Client: The target is a WGR domain-containing protein from Campylobacter, possibly just one domain of it: MVNTLIKNTRYYKIDLSSTLFNEYLVERVYGNSTYKAPTGKRSNYFNSLLEAKEFIFKLVKSKTKKGYVEIK

The starting nanobody, numbered sequentially along its chain, is: QVQLQESGGGLVQAGSSLRLACAATGSIDNIAVMGWYRQAPGKQRGMVAIISNVGSTNYADSVKGRFTISRDNAKNTVYLQMNSLKPEDTATYYCHAIVYLSSSSYYDFKPYWGQGTQVTVSS

Structure prediction before any mutation:
């Protein structure tokens, strides 16, 4: 499951995946498309899907307040 | 390879409305975001309103409740309905688009800009 947000040339990509032990990994990669490499990457682990999705919801809400929009 | 053509600017009295349009032509299949930025003399270009390919919108705080962005996907055209115009809305308004350069890369984007249309709001 992937959420991608854009503000002008800036991007913020959020990836949700599961592990073999019923853990959930949220990875975030962000940067500016004018550069060849991302500015940064963050990872968080959760024991439940609900907690992971709530974390993603808060991330998307925060980025939307900063002028980002979600894209497909 | 995307061309953006603005229309609808002009000189109006405070409290009036204007509707800007921006038509995109060329290699338009991968347009992810369209919208409007504005720049007044001595200021940096700032976002006014943007709309994504899934209908997600964002507005500058100064225009919320007065301006509405919409998109006609069949015409690849975005509109900015500007109501209750104020002298501080006076600026050059630029159409903006973000295009995917590759469908397999989330960070392979290219921005495009129109030439701008002047909106002047007199008191």
């Amino acid at each position: 499951m992937v959420n991608t947000l854009i503000k002008n040339t800036r991007y913020y990509k959020i990836d949700l995946s599961s592990t073999l032990f019923n853990e959930y990994l949220v990875e975030r990669v962000y940067g500016n498309s004018t550069y060849k490499a991302p500015t940064g990457k963050r990872s968080n682990y959760f024991n439940s899907l609900l907690e992971a999705k709530e974390f993603i919801f808060k991330l998307v809400k925060s980025k939307t307040k900063k002028g980002y929009v979600e894209i497909k | 390879q995307v061309q953006l053509q603005e229309s609808g600017g002009g000189l109006v009295q405070a409290g009036s409305s204007l509707r800007l349009a921006c038509a995109a032509t060329g290699s338009i299949d991968n347009i992810a975001v369209m919208g409007w930025y504005r720049q007044a003399p001595g200021k940096q270009r700032g976002m006014v309103a943007i709309i994504s390919n899934v209908g997600s919108t964002n507005y500058a705080d100064s225009v919320k409740g007065r301006f509405t962005i919409s998109r006609d996907n069949a015409k690849n055209t975005v509109y900015l309905q500007m109501n209750s115009l104020k002298p501080e809305d006076t600026a050059t308004y630029y159409c903006h688009a973000i295009v995917y350069l590759s469908s397999s890369s989330y960070y392979d984007f290219k921005p495009y800009w129109g030439q701008g249309t002047q909106v002047t709001v007199s008191s």

How does it sit?

Consultant: Its CDR2 lies along the target's C-terminal loop, with Ser52, Asn53, Ser56 and Asn58 hydrogen bonding to the target backbone. CDR1 touches target Val69 and Ile71, while CDR3 covers target Ile6, Tyr11, Lys13 and nearby loops. All structures and effects here are computed predictions, with no experiment to confirm them. Each variant is compared with the reference, the best design so far.

Client: What about I50G/Y106D? Ile50 in CDR2 rests on target Val69, and Tyr106 in CDR3 on target Lys13.

Consultant: Predicted binding is weaker, and no reliable pose emerges. Both swaps remove packing surface, which a negative charge near the lysine apparently cannot repay.

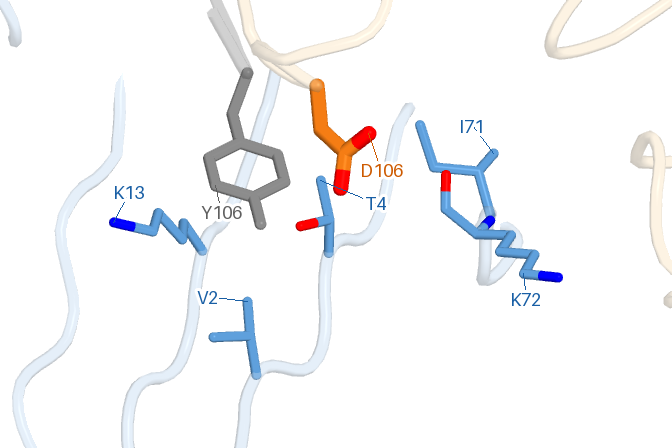
Y106D overlaid on the reference pose near target Lys13, with the old side chain gray, the new one orange and target residues blue. In every panel, a dashed line is a polar contact in that particular model; the description keeps to bonds found in a majority of the models.

Client: And S52V/S56T? Both serines bond to the backbone of target Glu70, and Ser52 also touches target Val69 and Ile71.

Consultant: The pair is predicted to be deleterious, leaving the placement uncertain. Branched side chains may crowd this close approach to the backbone.

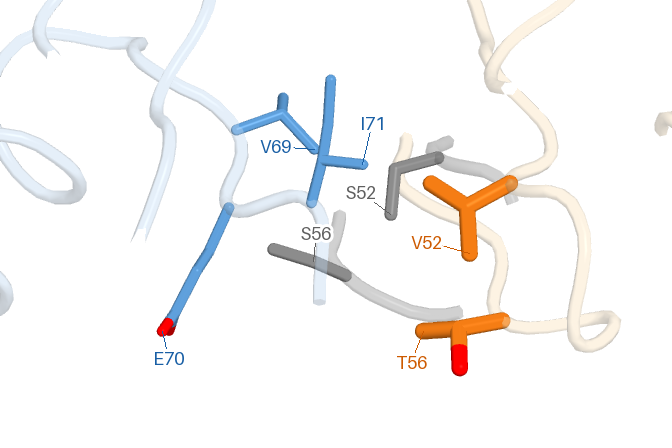
S52V/S56T beside target Val69, Glu70 and Ile71.

Client: N53D/Y100V? Asn53 bonds to the backbone of target Lys72, while Tyr100 in CDR3 grazes target Ile71.

Consultant: This comes out ahead in the prediction and becomes the reference. Asp53 keeps the bond and packs against target Ile71 and Lys72, while Val100 stays peripheral. Binder His96 and Pro111 lose their contacts. An acid plausibly suits the lysine, though either swap could be responsible.

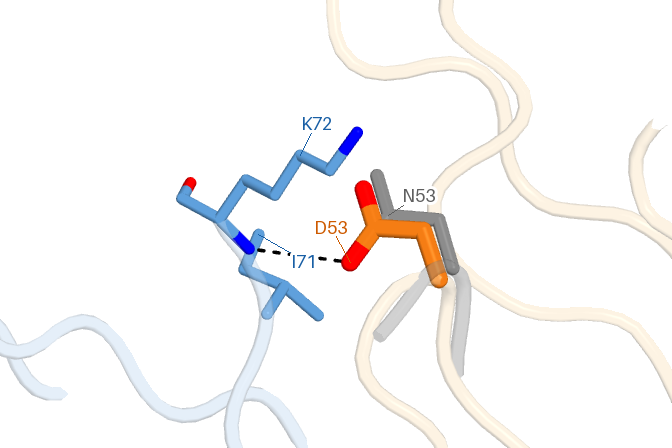
N53D beside target Ile71 and Lys72.

Client: V54P/Y107K? Val54 lies against target Glu70 through Lys72, and Tyr107 now only brushes target Ser33.

Consultant: Predicted binding is much weaker, with no dependable pose. Proline could distort CDR2, and the new lysine may be repelled by target Lys13.

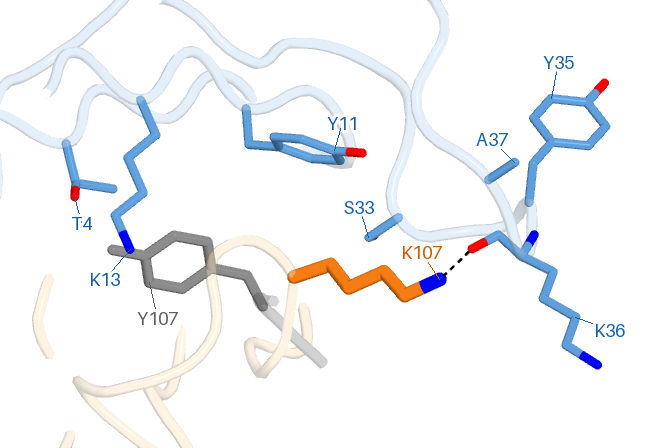
Y107K with target Tyr11, Lys13 and Ser33.

Client: What of D53S/V100Y? Asp53 holds target Ile71 and Lys72, and Val100 skims that same isoleucine.

Consultant: The predicted effect is strongly negative, and the pose is unresolved. The starting design docked with Tyr100, so suspicion falls on serine, which is short and uncharged.

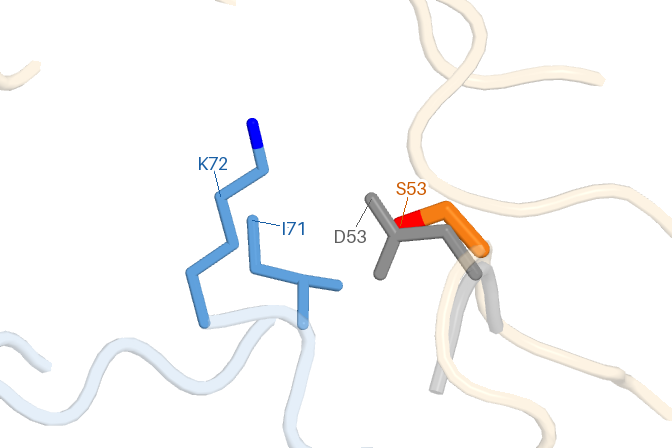
D53S beside target Ile71 and Lys72.

Client: D53R/S56T? Besides Asp53 at target Lys72, this changes Ser56, which sits against target Val69 and bonds to Glu70.

Consultant: It falls far behind in the prediction, without a credible pose. Arginine brings positive charge toward a lysine, and threonine may again crowd the backbone.

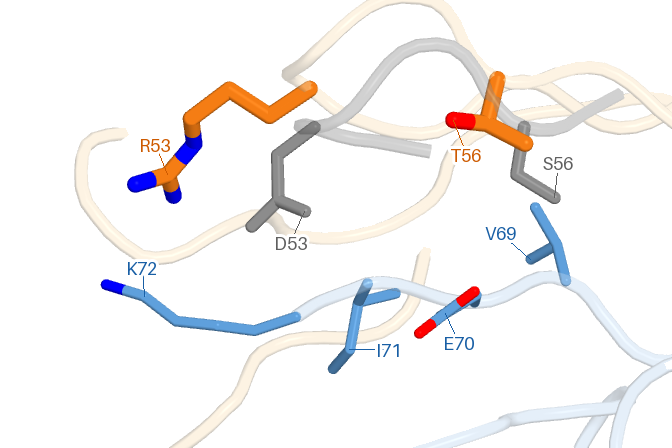
D53R/S56T along target Val69 through Lys72.

Client: S52F/T57V? Ser52 nestles by target Val69 and Ile71, whereas Thr57 hardly reaches Val69.

Consultant: These swaps are predicted to be highly deleterious. The placement is unreliable, perhaps because a phenyl ring cannot fit where serine did.

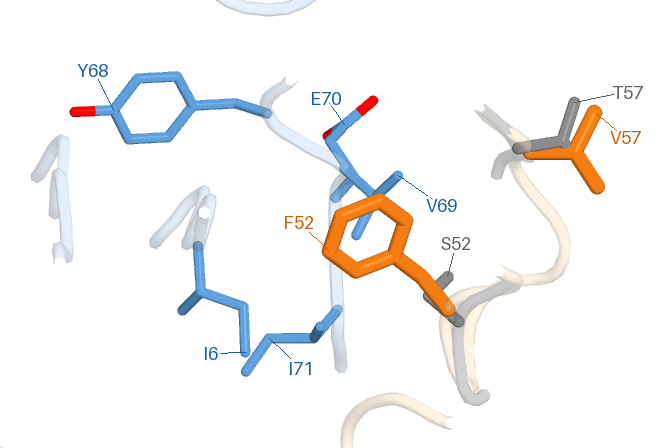
S52F/T57V overlaid on the reference pose near target Val69, Glu70 and Ile71.

Client: How about D53N/S56N, at the residues bonding to the backbone of target Lys72 and Glu70?

Consultant: Predicted binding is weaker. Asn56 keeps its bond but not the packing, and Asn53 only grazes target Ile71 and Lys72. Binder His96 and Pro111 regain their contacts while Val33 leaves target Ile6, suggesting a shift that loosens CDR2.

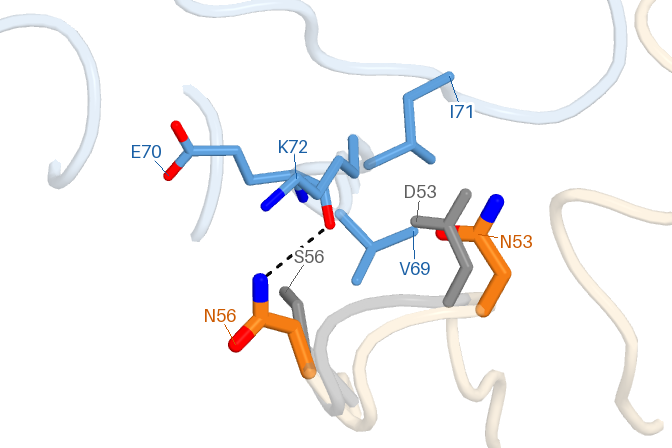
D53N/S56N along target Val69 through Lys72.

Client: I98T/P111H, in CDR3? Ile98 touches target Ile6 and Asn8, and Pro111 has no lasting contact.

Consultant: The predicted effect is positive, so this is the new reference. Thr98 retains only target Ile6, but His111 reaches target Thr9. Binder Tyr106 also gains target Lys36, and Phe109 gains Asn8. Histidine's longer reach may help, though the swaps are not separated.

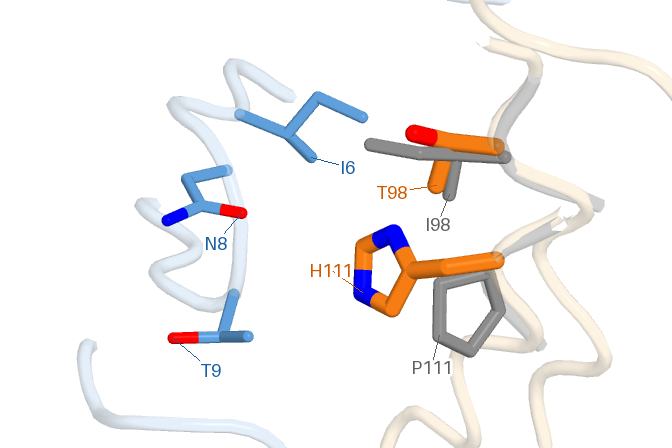
I98T/P111H with target Ile6, Asn8 and Thr9.

Client: V33F/Y107W? Val33 in CDR1 meets target Ile6 and Val69. Tyr107 now bonds to target Thr4 and lies on Tyr11 and Lys13.

Consultant: Predicted binding is far weaker, and no convincing pose forms. Both swaps add bulk where space may be tight, and tryptophan lacks tyrosine's hydroxyl.

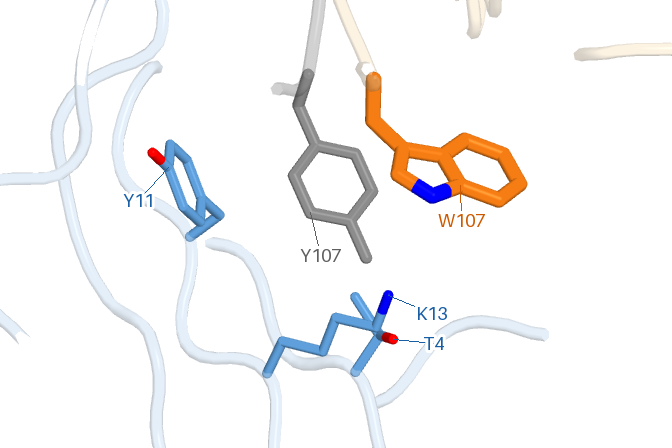
Y107W overlaid on the reference pose near target Thr4, Tyr11 and Lys13.

Client: S52F/H111N? Ser52 still bonds to the backbone of target Glu70, and His111 rests on target Thr9.

Consultant: The prediction puts it far behind, with no settled pose. Both Phe52 variants behave this way, pointing to crowding, although losing histidine may contribute.

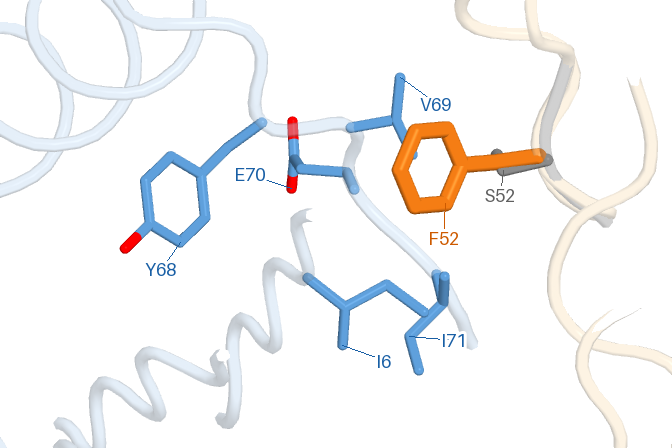
S52F overlaid on the reference pose near target Val69, Glu70 and Ile71.

Client: V54E/Y107D? Val54 covers target Glu70 through Lys72, and Tyr107 spans target Thr4, Tyr11 and Lys13.

Consultant: The predicted effect is negative. Asp107 forms a salt bridge with target Lys13, but Glu54 sits near the like-charged target Glu70, and binder Ser56 loses its bond there. Repulsion and lost aromatic packing probably outweigh the bridge.

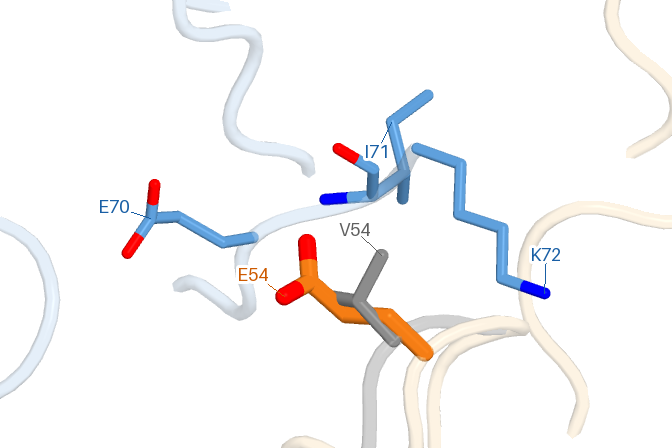
V54E beside target Glu70, Ile71 and Lys72.

Client: V100W/Y106T? Val100 just brushes target Ile6 and Ile71, while Tyr106 leans on target Lys36 and Pro38.

Consultant: Predicted binding drops sharply. Trp100 merely skims target Lys72, Thr106 makes no stable contact, and binder Phe109 trades target Asn8 and Thr9 for Ile71. Threonine seems too short to replace the ring, and tryptophan adds little.

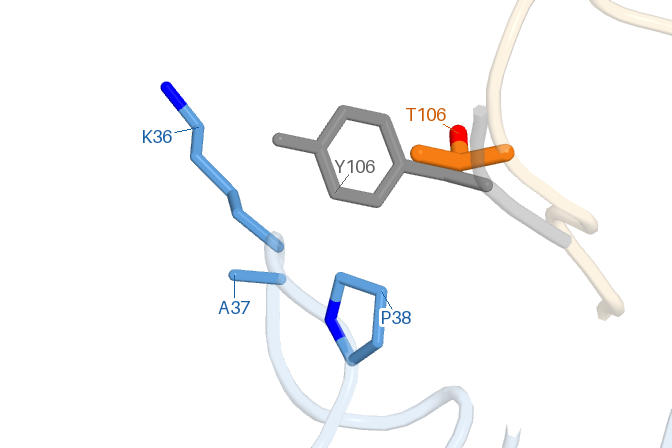
Y106T with target Lys36, Ala37 and Pro38.

Client: N58Y/F109Y? Asn58 touches target Gly67 and bonds to the backbone of Thr64 and Tyr68. Phe109 lies against target Ile6, Asn8 through Arg10, and Ser33.

Consultant: This pair comes out behind in the prediction. Tyr58 keeps target Gly67 but loses the bonds, while Tyr109 packs against target Ile6, Tyr11 and Ser33. Losing asparagine's amide is a likely cost, though the added hydroxyl at 109 may also matter.

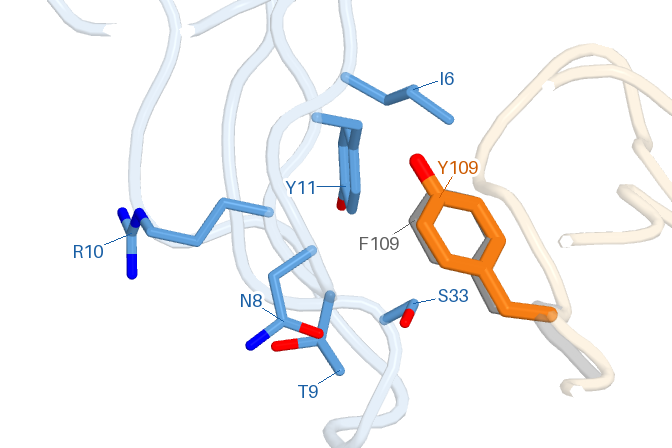
F109Y among target Ile6, Asn8 through Tyr11, and Ser33.

Client: S52L/S56K, replacing both serines that bond to target Glu70?

Consultant: That is predicted to be strongly deleterious, with no trustworthy pose. Lysine could in principle pair with the glutamate, but longer side chains probably push CDR2 off the backbone.

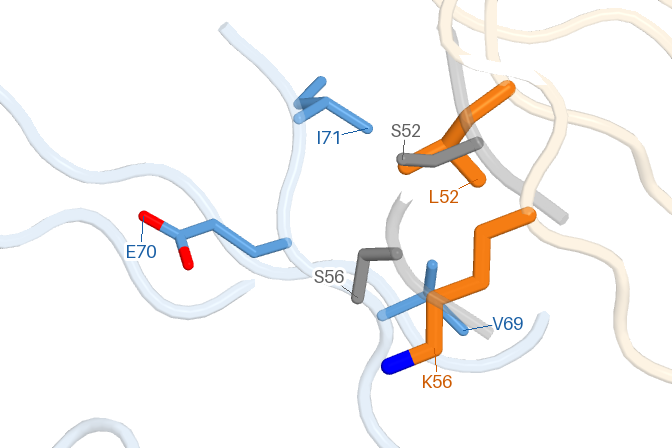
S52L/S56K beside target Val69, Glu70 and Ile71.

Client: V54I/T98I? Val54 packs along target Glu70 through Lys72, and Thr98 against target Ile6.

Consultant: Predicted binding is stronger, and this becomes the reference. Ile54 keeps the same partners, the restored Ile98 recovers target Asn8, and His111 reaches it too, though Tyr107 leaves target Thr4. Extra hydrophobic surface likely helps, and the earlier gain apparently did not require threonine.

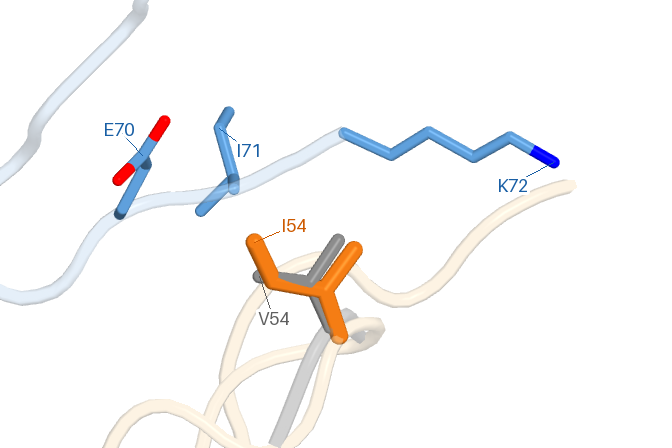
V54I beside target Glu70, Ile71 and Lys72.

Client: T57I/I98D? Thr57 scarcely meets target Val69, and Ile98 sits on target Ile6 and Asn8.

Consultant: The predicted effect is large and negative. Ile57 stays marginal, Asp98 only grazes the former partners, and binder His111 leaves target Asn8. A charge probably suits the greasy target Ile6 poorly.

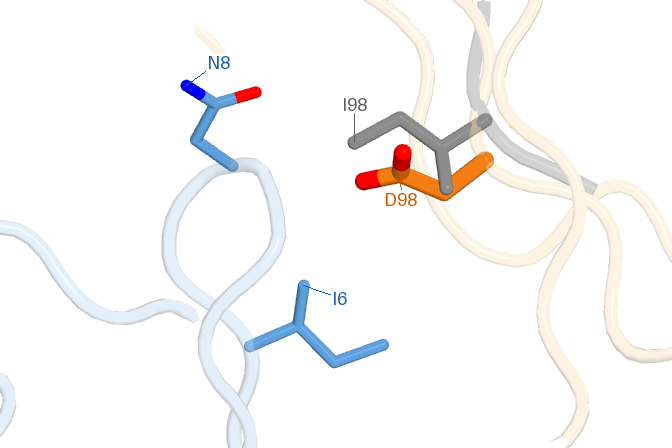
I98D with target Ile6 and Asn8.

Client: S56G/H111N? Ser56 touches target Val69 and bonds to Glu70, and His111 lies on target Asn8.

Consultant: Predicted binding is much weaker. Gly56 loses the bond, Asn111 finds no steady partner, and binder Ile98 slips off target Ile6. Smaller residues seem to loosen both patches.

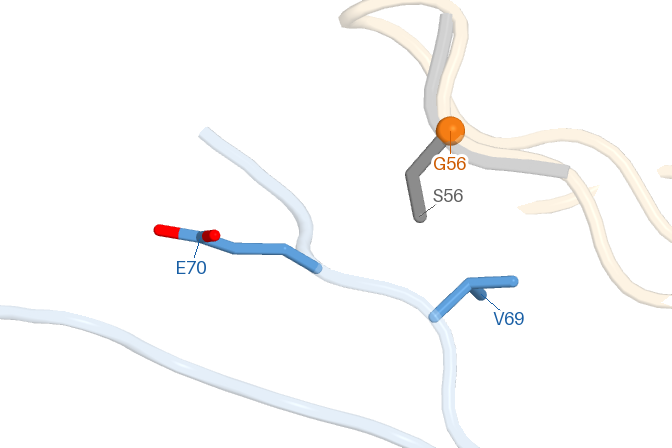
S56G beside target Val69 and Glu70.

Client: S52K/I54T? Ser52 tucks against target Val69 and Ile71, and Ile54 covers target Glu70 through Lys72.

Consultant: It trails far behind in the prediction, with the pose undetermined. Lysine is probably too long for that space, and threonine offers less hydrophobic surface.

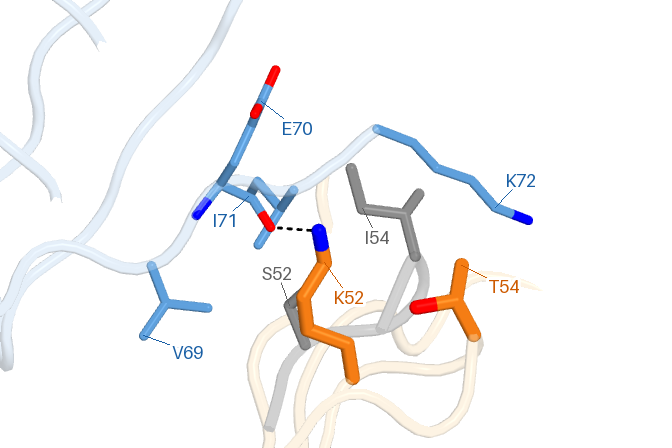
S52K/I54T along target Val69 through Lys72.

Client: Which design is best overall?

Consultant: The one carrying N53D/V54I/Y100V/P111H: QVQLQESGGGLVQAGSSLRLACAATGSIDNIAVMGWYRQAPGKQRGMVAIISDIGSTNYADSVKGRFTISRDNAKNTVYLQMNSLKPEDTATYYCHAIVVLSSSSYYDFKHYWGQGTQVTVSS

Its predicted binding is much stronger than the starting design's, with moderate confidence in the interface.

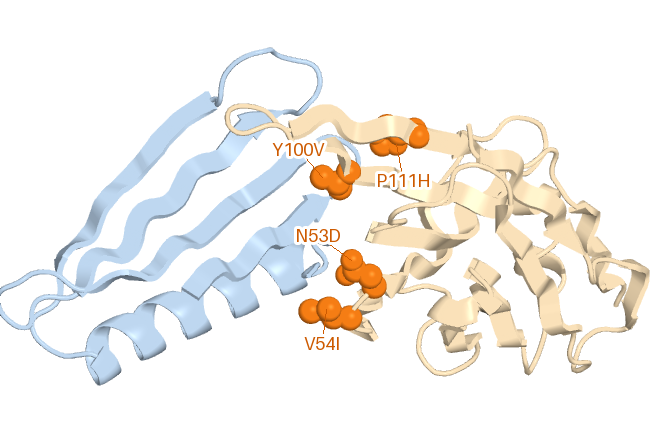
The final complex, with the target pale blue, the binder pale orange and side chains that differ from the start as orange spheres.

Client: So what does this target want?

Consultant: The predictions favor a close fit to the backbone of its C-terminal loop: small serines at binder positions 52 and 56, an amide at 58, an acid at 53 near target Lys72, and a hydrophobic isoleucine at 54. Binder Val33, Ile50 and Ile98 cover target Val69 and Ile6. In CDR3, they favor rings: Tyr106 at target Lys36, Tyr107 at Tyr11 and Lys13, Phe109 around Ile6 and Tyr11, and His111 at Asn8.

They disfavor bulk at binder 33 and 52, branching or glycine at 56, a positive charge at 53, acids at 54 or 98, and stripping the CDR3 rings. Since every swap comes paired with another, these individual preferences remain inferences.